# A nanobody against a Thermoprotei DUF504 protein

An arginine, set on a helix with a lysine and a tyrosine, marked one side of the site on this DUF504 domain-containing protein from Thermoprotei. The rest was largely strands and loops. All structures and effects on binding reported here came from computation, not experiment.

Target: MTRKTILGILKEIRYSQVKNKYRIYIKDRMISQGVKVISGEEIAGITQLDQILLVDGTIIPVHRVLRIEADGKVLIDRSTSPGRR

Starting nanobody: EVQLVESGGGLVQPGGSLRLSCAASGVIYGVKMTGWFRQAPGKGREFVATHLREGGGSRTNYADSVKGRFTISRDNAGNSVYLQMNSLRAEDTAVYYCLFVTPSPSNPEYVVVYWGQGTQVTVSS

The predicted pose of the binder on its target:
């Protein structure tokens, strides 16, 4: 099967028993460092427009995701690579 | 398909109360999340409250500015959501929008977000 994608990992988080182990790093030009970090527990769902819906109703396009970690381990990192699968 | 009908807005004095209602029309199954957002003139849309079903339970979330004053609730059938607003302040003046989130009928691994048309709440001192 093909490599895991950011979208595929985000969908798996929804069904995880350890959502709090996930950290999702998101591009955010409103922060001085340019990165916002959310927990897997904050994800309410994924729309068919490839958007992350958070439990506070915030909608974040999946293409803004730079990196996903689980329990400190990097699962995917696009901050220096153009590929996103 | 799904349409959201909001009611309960109006004019109220500071310290007063209002109860907003939002009913979904059409066939809705498996509502994952309901909520309320608001938008004051010249400002962006602001999160107010959400009620999320997850696993065998539920979780509510509130903006810091409304905690202890506003309560989100949902009927047993899951087709209506309410916002009880107590101790209203001038800064609560806004158009309030309800939100419903359901699994996509065509691909249930995704969700669909429905927004209401808004109801005006005005707190006049």
């Amino acid at each position: 099967m093909t490599r895991k994608t950011i979208l595929g990992i985000l969908k798996e988080i929804r069904y995880s028993q350890v959502k709090n182990k996930y950290r999702i790093y998101i591009k955010d030009r409103m922060i001085s460092q340019g990165v916002k970090v959310i927990s897997g527990e904050e994800i309410a769902g994924i729309t068919q427009l490839d958007q992350i819906l958070l439990v506070d109703g915030t909608i974040i396009p999946v293409h803004r995701v730079l990196r996903i970690e689980a329990d400190g381990k990097v699962l995917i990192d696009r901050s220096t690579s153009p590929g996103r699968r | 398909e799904v349409q959201l009908v909001e009611s309960g807005g109006g004019l109220v004095q500071p310290g007063g109360s209002l109860r907003l209602s939002c009913a979904a029309s059409g066939v809705i199954y498996g509502v994952k999340m309901t909520g309320w957002f608001r938008q004051a003139p010249g400002k962006g849309r602001e999160f107010v409250a959400t009620h999320l079903r997850e696993g065998g339970g539920s979780r509510t979330n509130y903006a810091d500015s409304v905690k202890g004053r506003f309560t989100i609730s949902r009927d047993n059938a899951g087709n209506s959501v309410y916002l009880q607003m107590n101790s209203l302040r001038a800064e609560d003046t806004a158009v309030y929008y309800c939100l419903f989130v359901t699994p996509s009928p065509s691909n249930p691994e995704y969700v669909v977000v429905y927004w209401g048309q808004g109801t005006q709440v005005t707190v006049s001192s």

Numbering is sequential along each chain, without an antibody scheme. Replacements were always in the binder, and the partners named for them are target residues. Each trial began from the baseline, the best design up to then.

## CDR3 along the target strand

Trial 1 was E54M+N107F+Y110L. Binder E54 and N107 had grazed K19 and Q48, respectively, while Y110 hydrogen-bonded to K11 and lay against K11, I46, T47 and Q48. Once these replacements were made, the predicted grip was looser than the baseline's. M54 found no steady partner, F107 still grazed Q48, and L110 lost the hydrogen bond and T47. Binder R59's bond to E41 and E109's salt bridge to K11 also went, so lost polar contacts were a plausible cause.

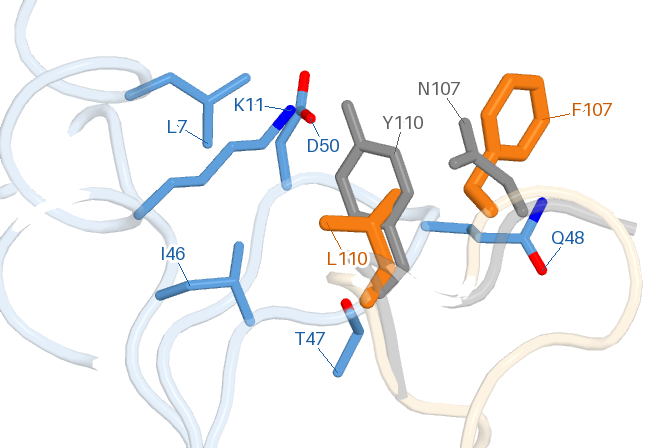
Y110L and N107F near target K11, I46, T47 and Q48, with old side chains gray, new ones orange and target residues blue. Only one of the repeated predictions is pictured each time, with dashes for its possible hydrogen bonds; only those that persist from model to model count as bonds in the text.

Trial 2 paired R59S+Y110L, removing that tyrosine and an arginine hydrogen-bonded to the E41 backbone. Afterward, the modelled binder held on more loosely. S59 made no lasting contact, and L110 kept I46, T47 and Q48 but left K11. A new salt bridge from binder E54 to R14 apparently did not compensate.

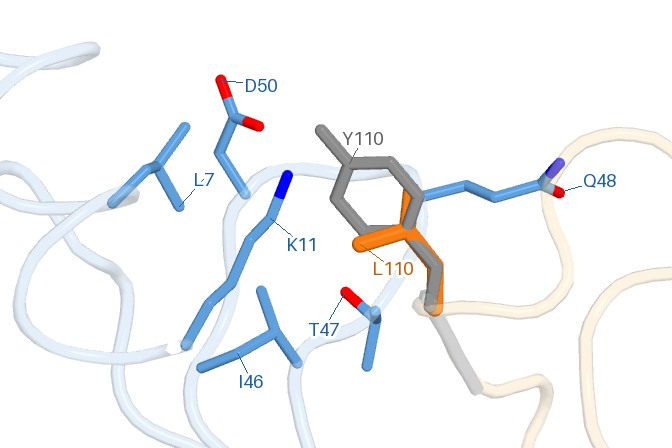
Y110L beside target K11, I46, T47 and Q48.

Trial 3 was T34V+V111L. Binder T34 had no steady partner, while V111 rested on G45, I46 and T47 and paired backbone to backbone with I46. The pair weakened the predicted interaction. V34 stayed unengaged, and L111 added a backbone bond to Q48 but packed only against G45. Binder E109 also stopped packing against K11, so poorer side-chain fit may have contributed.

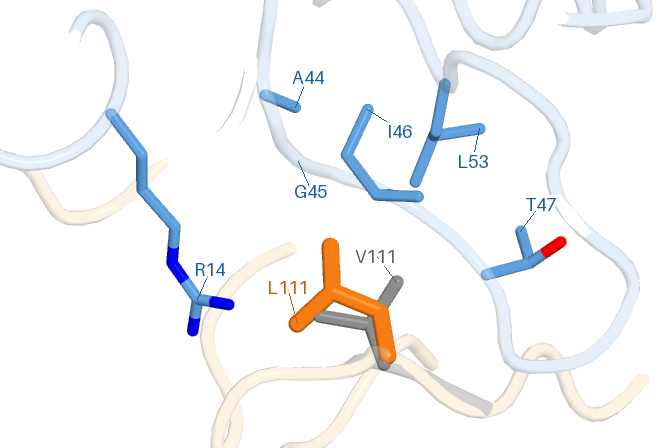
V111L beside target G45, I46 and T47.

## The nonpolar patch and neighboring loops

Trial 4 combined M33Y+T50I+V101I. Binder M33 had covered A44, L53 and V55, T50 had bonded to the V55 backbone and touched D56, and V101 had met L53. Versus the baseline, this variant was predicted to bind far more weakly, and it could not be placed reliably. Three larger side chains may have crowded the patch, and isoleucine lacks threonine's hydroxyl.

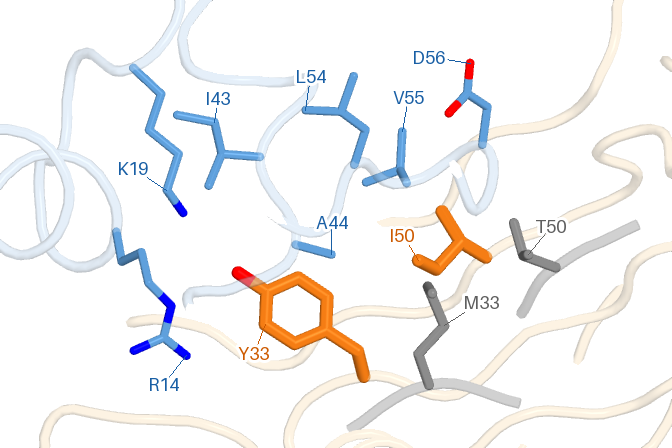
M33Y and T50I near target A44, V55 and D56.

Trial 5, I28L+V111L, changed an unengaged CDR1 residue along with the valine on G45, I46 and T47. With both made, the computed grip loosened. L28 gained no partner, while L111 packed against G45 and I46 and bonded to the I46 and Q48 backbones. Packing was again lost at T47 and between binder E109 and K11, a possible cost.

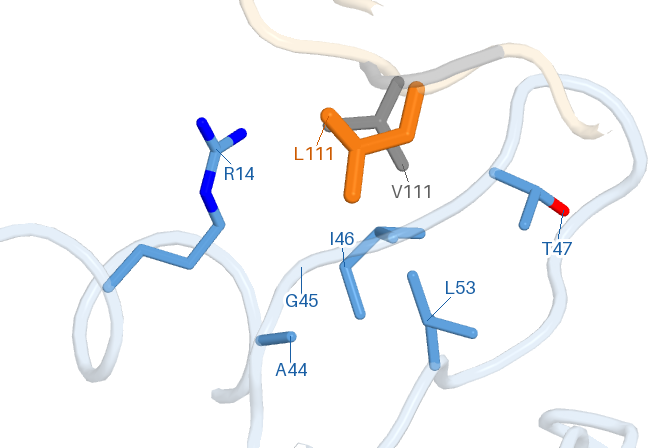
V111L against target G45, I46 and T47.

Trial 6 was T50G+S104K. Binder T50 had hydrogen-bonded to the V55 backbone, and S104 to Q48. After these replacements, the predicted hold was far looser, with no trustworthy pose. Removing both small hydroxyl side chains could have left the loops poorly anchored.

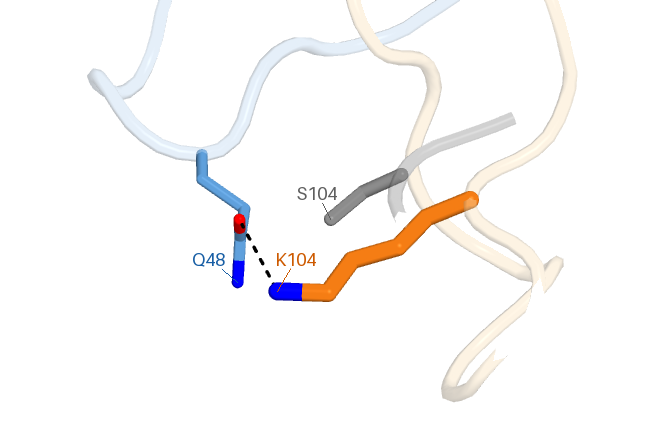
S104K near target Q48.

Trial 7, R59N+S104A+V111T, altered the residues bonded to E41, to Q48 and to I46, respectively. The combination greatly weakened the modelled interaction and left the binder's position uncertain. Asparagine is shorter than arginine, alanine has no hydroxyl, and threonine is more polar than valine, so any of them might have mattered.

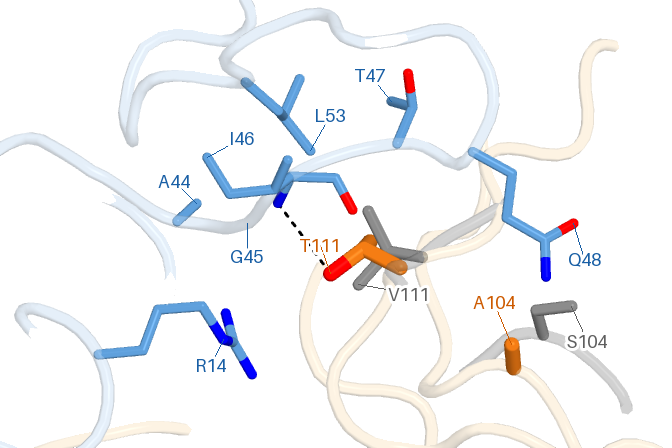
V111T and S104A near target G45, I46, T47 and Q48.

Trial 8 was T102V+V111L. Binder T102 had no steady contact, and V111 lay along G45, I46 and T47. Against the baseline, this was the weaker predicted binder. V102 remained unengaged, while L111 again gave up T47 and gained the Q48 backbone bond. The contacts did not clearly explain the decline.

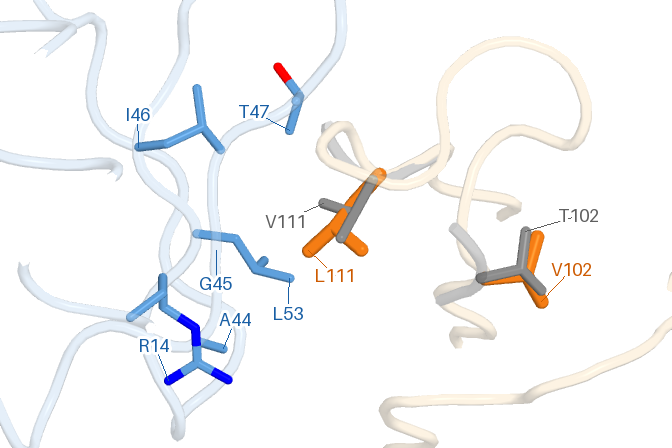
V111L and T102V, with target G45, I46 and T47.

Trial 9 was L52T+Y110N. Binder L52 had leaned on V55, and Y110 had spanned K11, I46, T47 and Q48. Once both were replaced, the expected grip was far looser, and no dependable pose emerged. The smaller, polar side chains probably covered too little of those surfaces.

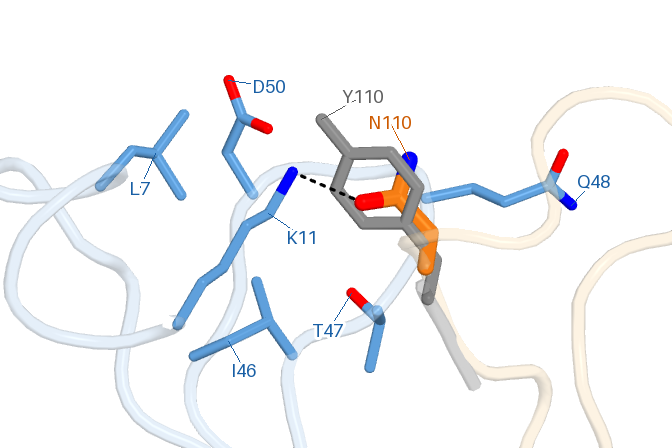
Y110N near target K11, I46, T47 and Q48.

## Around the target's R14 and K11

Trial 10 was K32Y+V111L. Binder K32 had put a positive charge close to R14, and V111 had rested on G45, I46 and T47. After this pair, the binder was predicted to hold more tightly, and it became the baseline. Y32 packed against R14 and A44 and hydrogen-bonded to the A44 backbone. L111 kept G45 and the I46 backbone bond, and binder P108 gained a backbone bond to R14. Since V111L had fared worse with other companions, trading repulsion for tyrosine's contacts was the likelier cause, though neither replacement was tested alone.

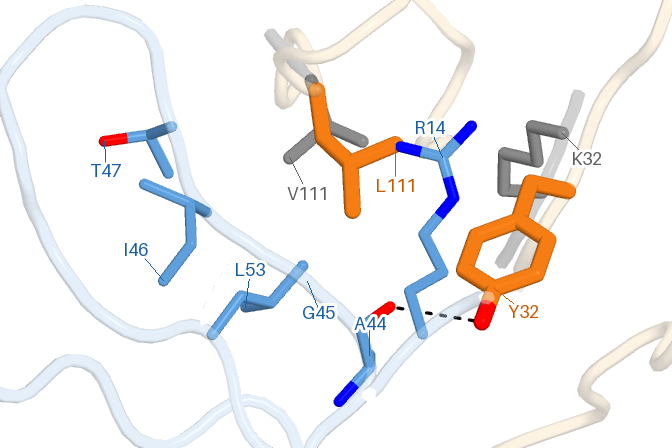
K32Y and V111L near target R14, A44, G45 and I46.

Trial 11, Y32N+R59L, replaced the tyrosine on R14 and A44 and the arginine bonded to E41. It sharply weakened the computed interaction, leaving no credible pose. Asparagine probably lacked the ring's reach, and a leucine side chain cannot donate a hydrogen bond.

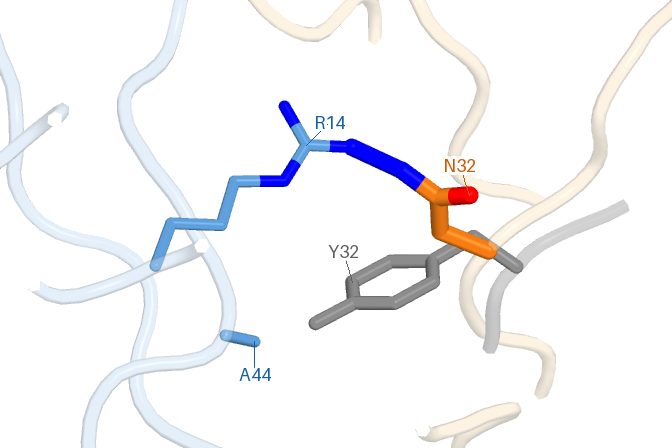
Y32N near target R14 and A44.

Trial 12 was E109D+V113Q. Binder E109 had a salt bridge to K11 and a backbone bond to R14, while V113 touched L53. Versus the baseline, the variant was predicted to be the stronger binder, and both replacements were kept. D109 traded those contacts for a hydrogen bond to Y15, and Q113 still met L53. Binder P108 bonded to Y15 through its backbone, while M33 gained A44 and N61 gained V55. The shorter acid may have let the binder settle differently, though V113Q could have contributed.

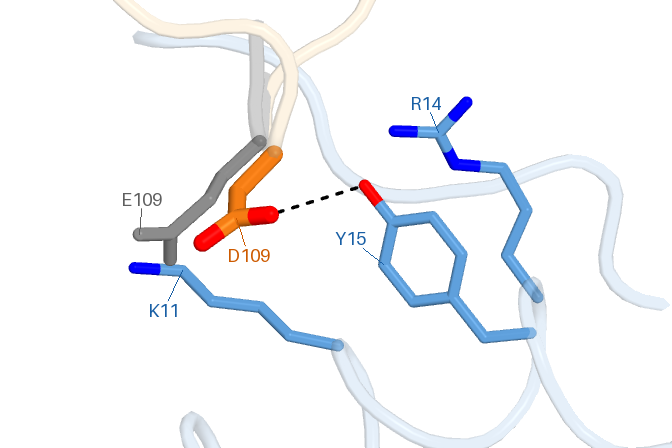
E109D beside target K11, R14 and Y15.

## The Q48 edge and the CDR1 contact

Trial 13 was S104G+Y110P. Binder S104 had bonded to Q48, and Y110 had bonded to K11 while covering I46 through Q48. With these made, the modelled grip was far looser. G104 had no steady partner and P110 touched only Q48. Binder D109 gained a backbone bond to R14, but P108, L111 and Q113 lost Y15, A44 and L53, respectively. Flexible glycine and rigid proline may together have distorted CDR3.

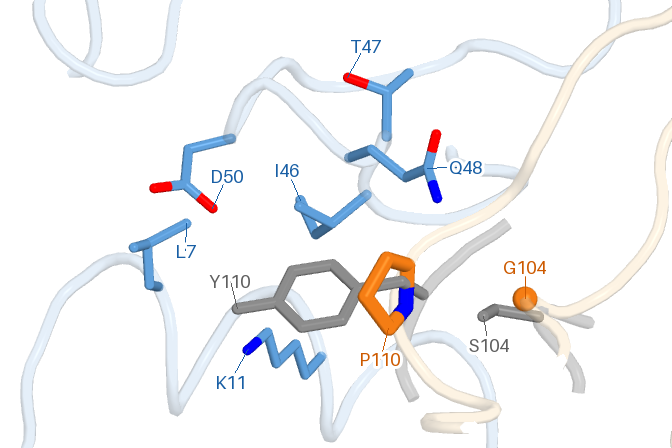
Y110P and S104G near target K11, I46, T47 and Q48.

Trial 14 combined Y32F+R59G+V101S, at residues that had met R14 and A44, E41, and L53, respectively. Afterward, the predicted hold was far looser and the placement unreliable. Stripping out hydrogen-bond donors and a nonpolar contact together was probably too costly.

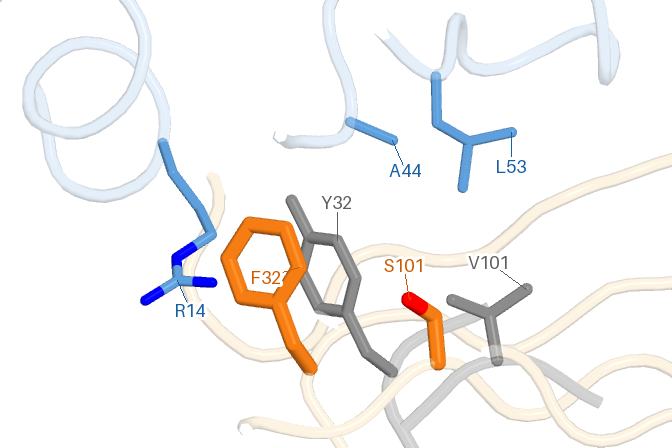
Y32F and V101S near target R14, A44 and L53.

Trial 15 was R53S+G55P+Y110R. Binder R53 and G55 had no steady partners, and Y110 still spanned K11 and I46 through Q48. The set strengthened the predicted interaction and became the baseline. S53 stayed free and P55 grazed Q17. R110 left K11 but kept I46 through Q48 and formed a salt bridge with D50. Binder L52 gained A44 and V55, and D109 packed against K11, while Y32, P108 and L111 lost R14, Y15 and A44, respectively. Arginine's long stem and charged tip plausibly suited this spot, though the CDR2 replacements may have helped too.

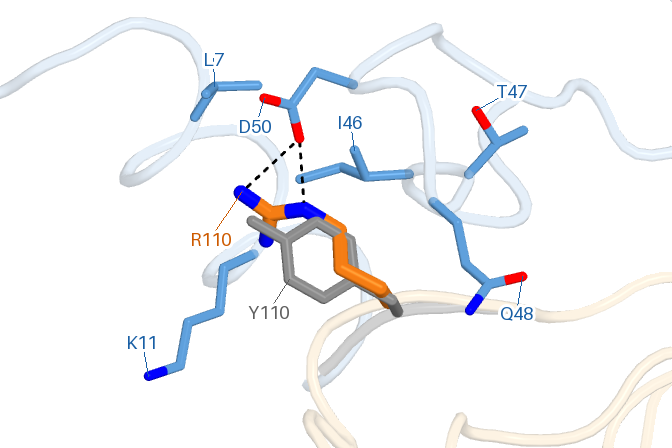
Y110R beside target I46, T47, Q48 and D50.

Trial 16 was Y32F+S104T. Binder Y32 had packed against A44 and bonded to its backbone, while S104 by now only brushed Q48. Against the baseline, this was the weaker modelled binder. F32 kept the packing without the bond, and T104 still brushed Q48. Binder L52 lost A44, while D109 gained a backbone bond to R14. The missing tyrosine hydroxyl was the likeliest explanation.

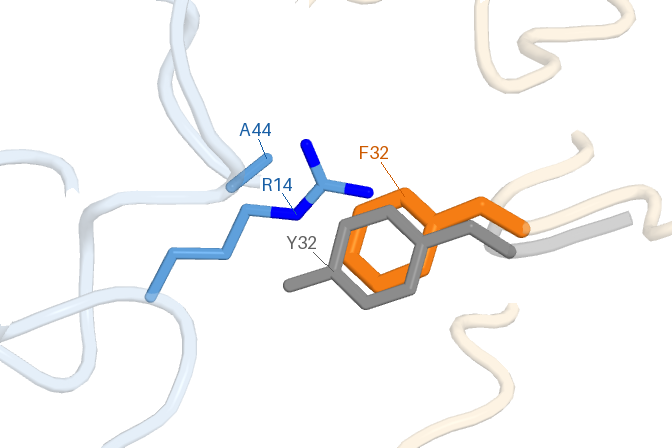
Y32F near target R14 and A44.

Trial 17 was D109E+L111F+V112A. Binder D109 had engaged K11 and Y15, L111 had touched R14 and G45 and bonded to the I46 and Q48 backbones, and V112 had met Q48. Once these were replaced, the expected grip was far looser. F111 and A112 kept their partners, but E109 retained only the K11 salt bridge. Binder E54 lost a salt bridge to K19, P108 its bond to R14, and R110 its Q48 packing. The longer acid or the bulkier ring may have shifted CDR3.

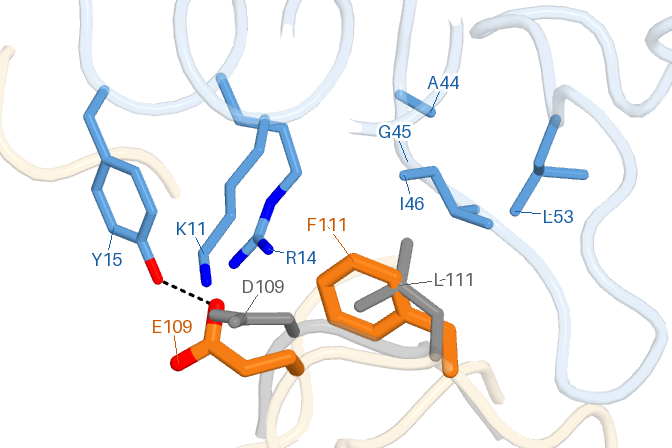
D109E and L111F near target K11, R14, Y15, G45 and I46.

## The whole interface

The best design came from trial 15 and carried K32Y+R53S+G55P+E109D+Y110R+V111L+V113Q. It was predicted to bind far better than the start, with a confidently modelled interface.

Final nanobody: EVQLVESGGGLVQPGGSLRLSCAASGVIYGVYMTGWFRQAPGKGREFVATHLSEPGGSRTNYADSVKGRFTISRDNAGNSVYLQMNSLRAEDTAVYYCLFVTPSPSNPDRLVQYWGQGTQVTVSS

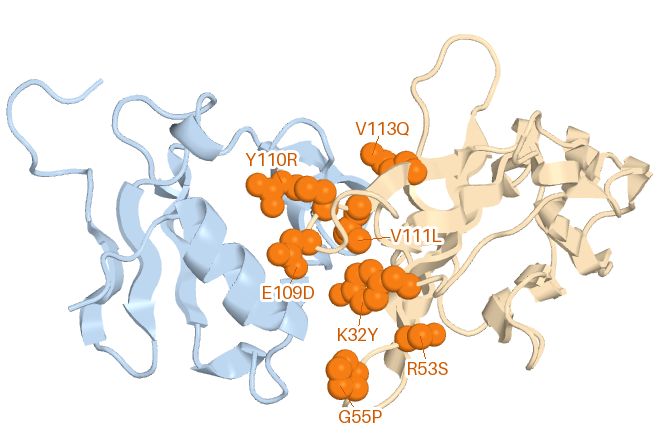
The final complex, with the target pale blue, the binder pale orange and side chains that differ from the start as orange spheres.

The predictions favored a CDR3 paired with the target backbone at I46 and Q48, through leucine at binder position 111. On either side, they favored aspartate at 109 for K11 and Y15, and a long, polar-tipped side chain at 110, best of all arginine reaching D50. At 32 they favored tyrosine, which could bond to the A44 backbone without placing a positive charge beside R14.

Binder M33, L52 and V101 covered the target's nonpolar A44, L53 and V55, while framework F37 and F47 lay against D56. Binder T50 and R59 bonded to the backbone of V55 and E41, respectively, and E54 paired with K19. Since replacements always came in groups, the cautions are inferences. The predictions argued against enlarging several residues over the nonpolar patch, putting a short or purely nonpolar residue at 110, removing the hydroxyl at 32, or replacing binder T50, R59 or S104.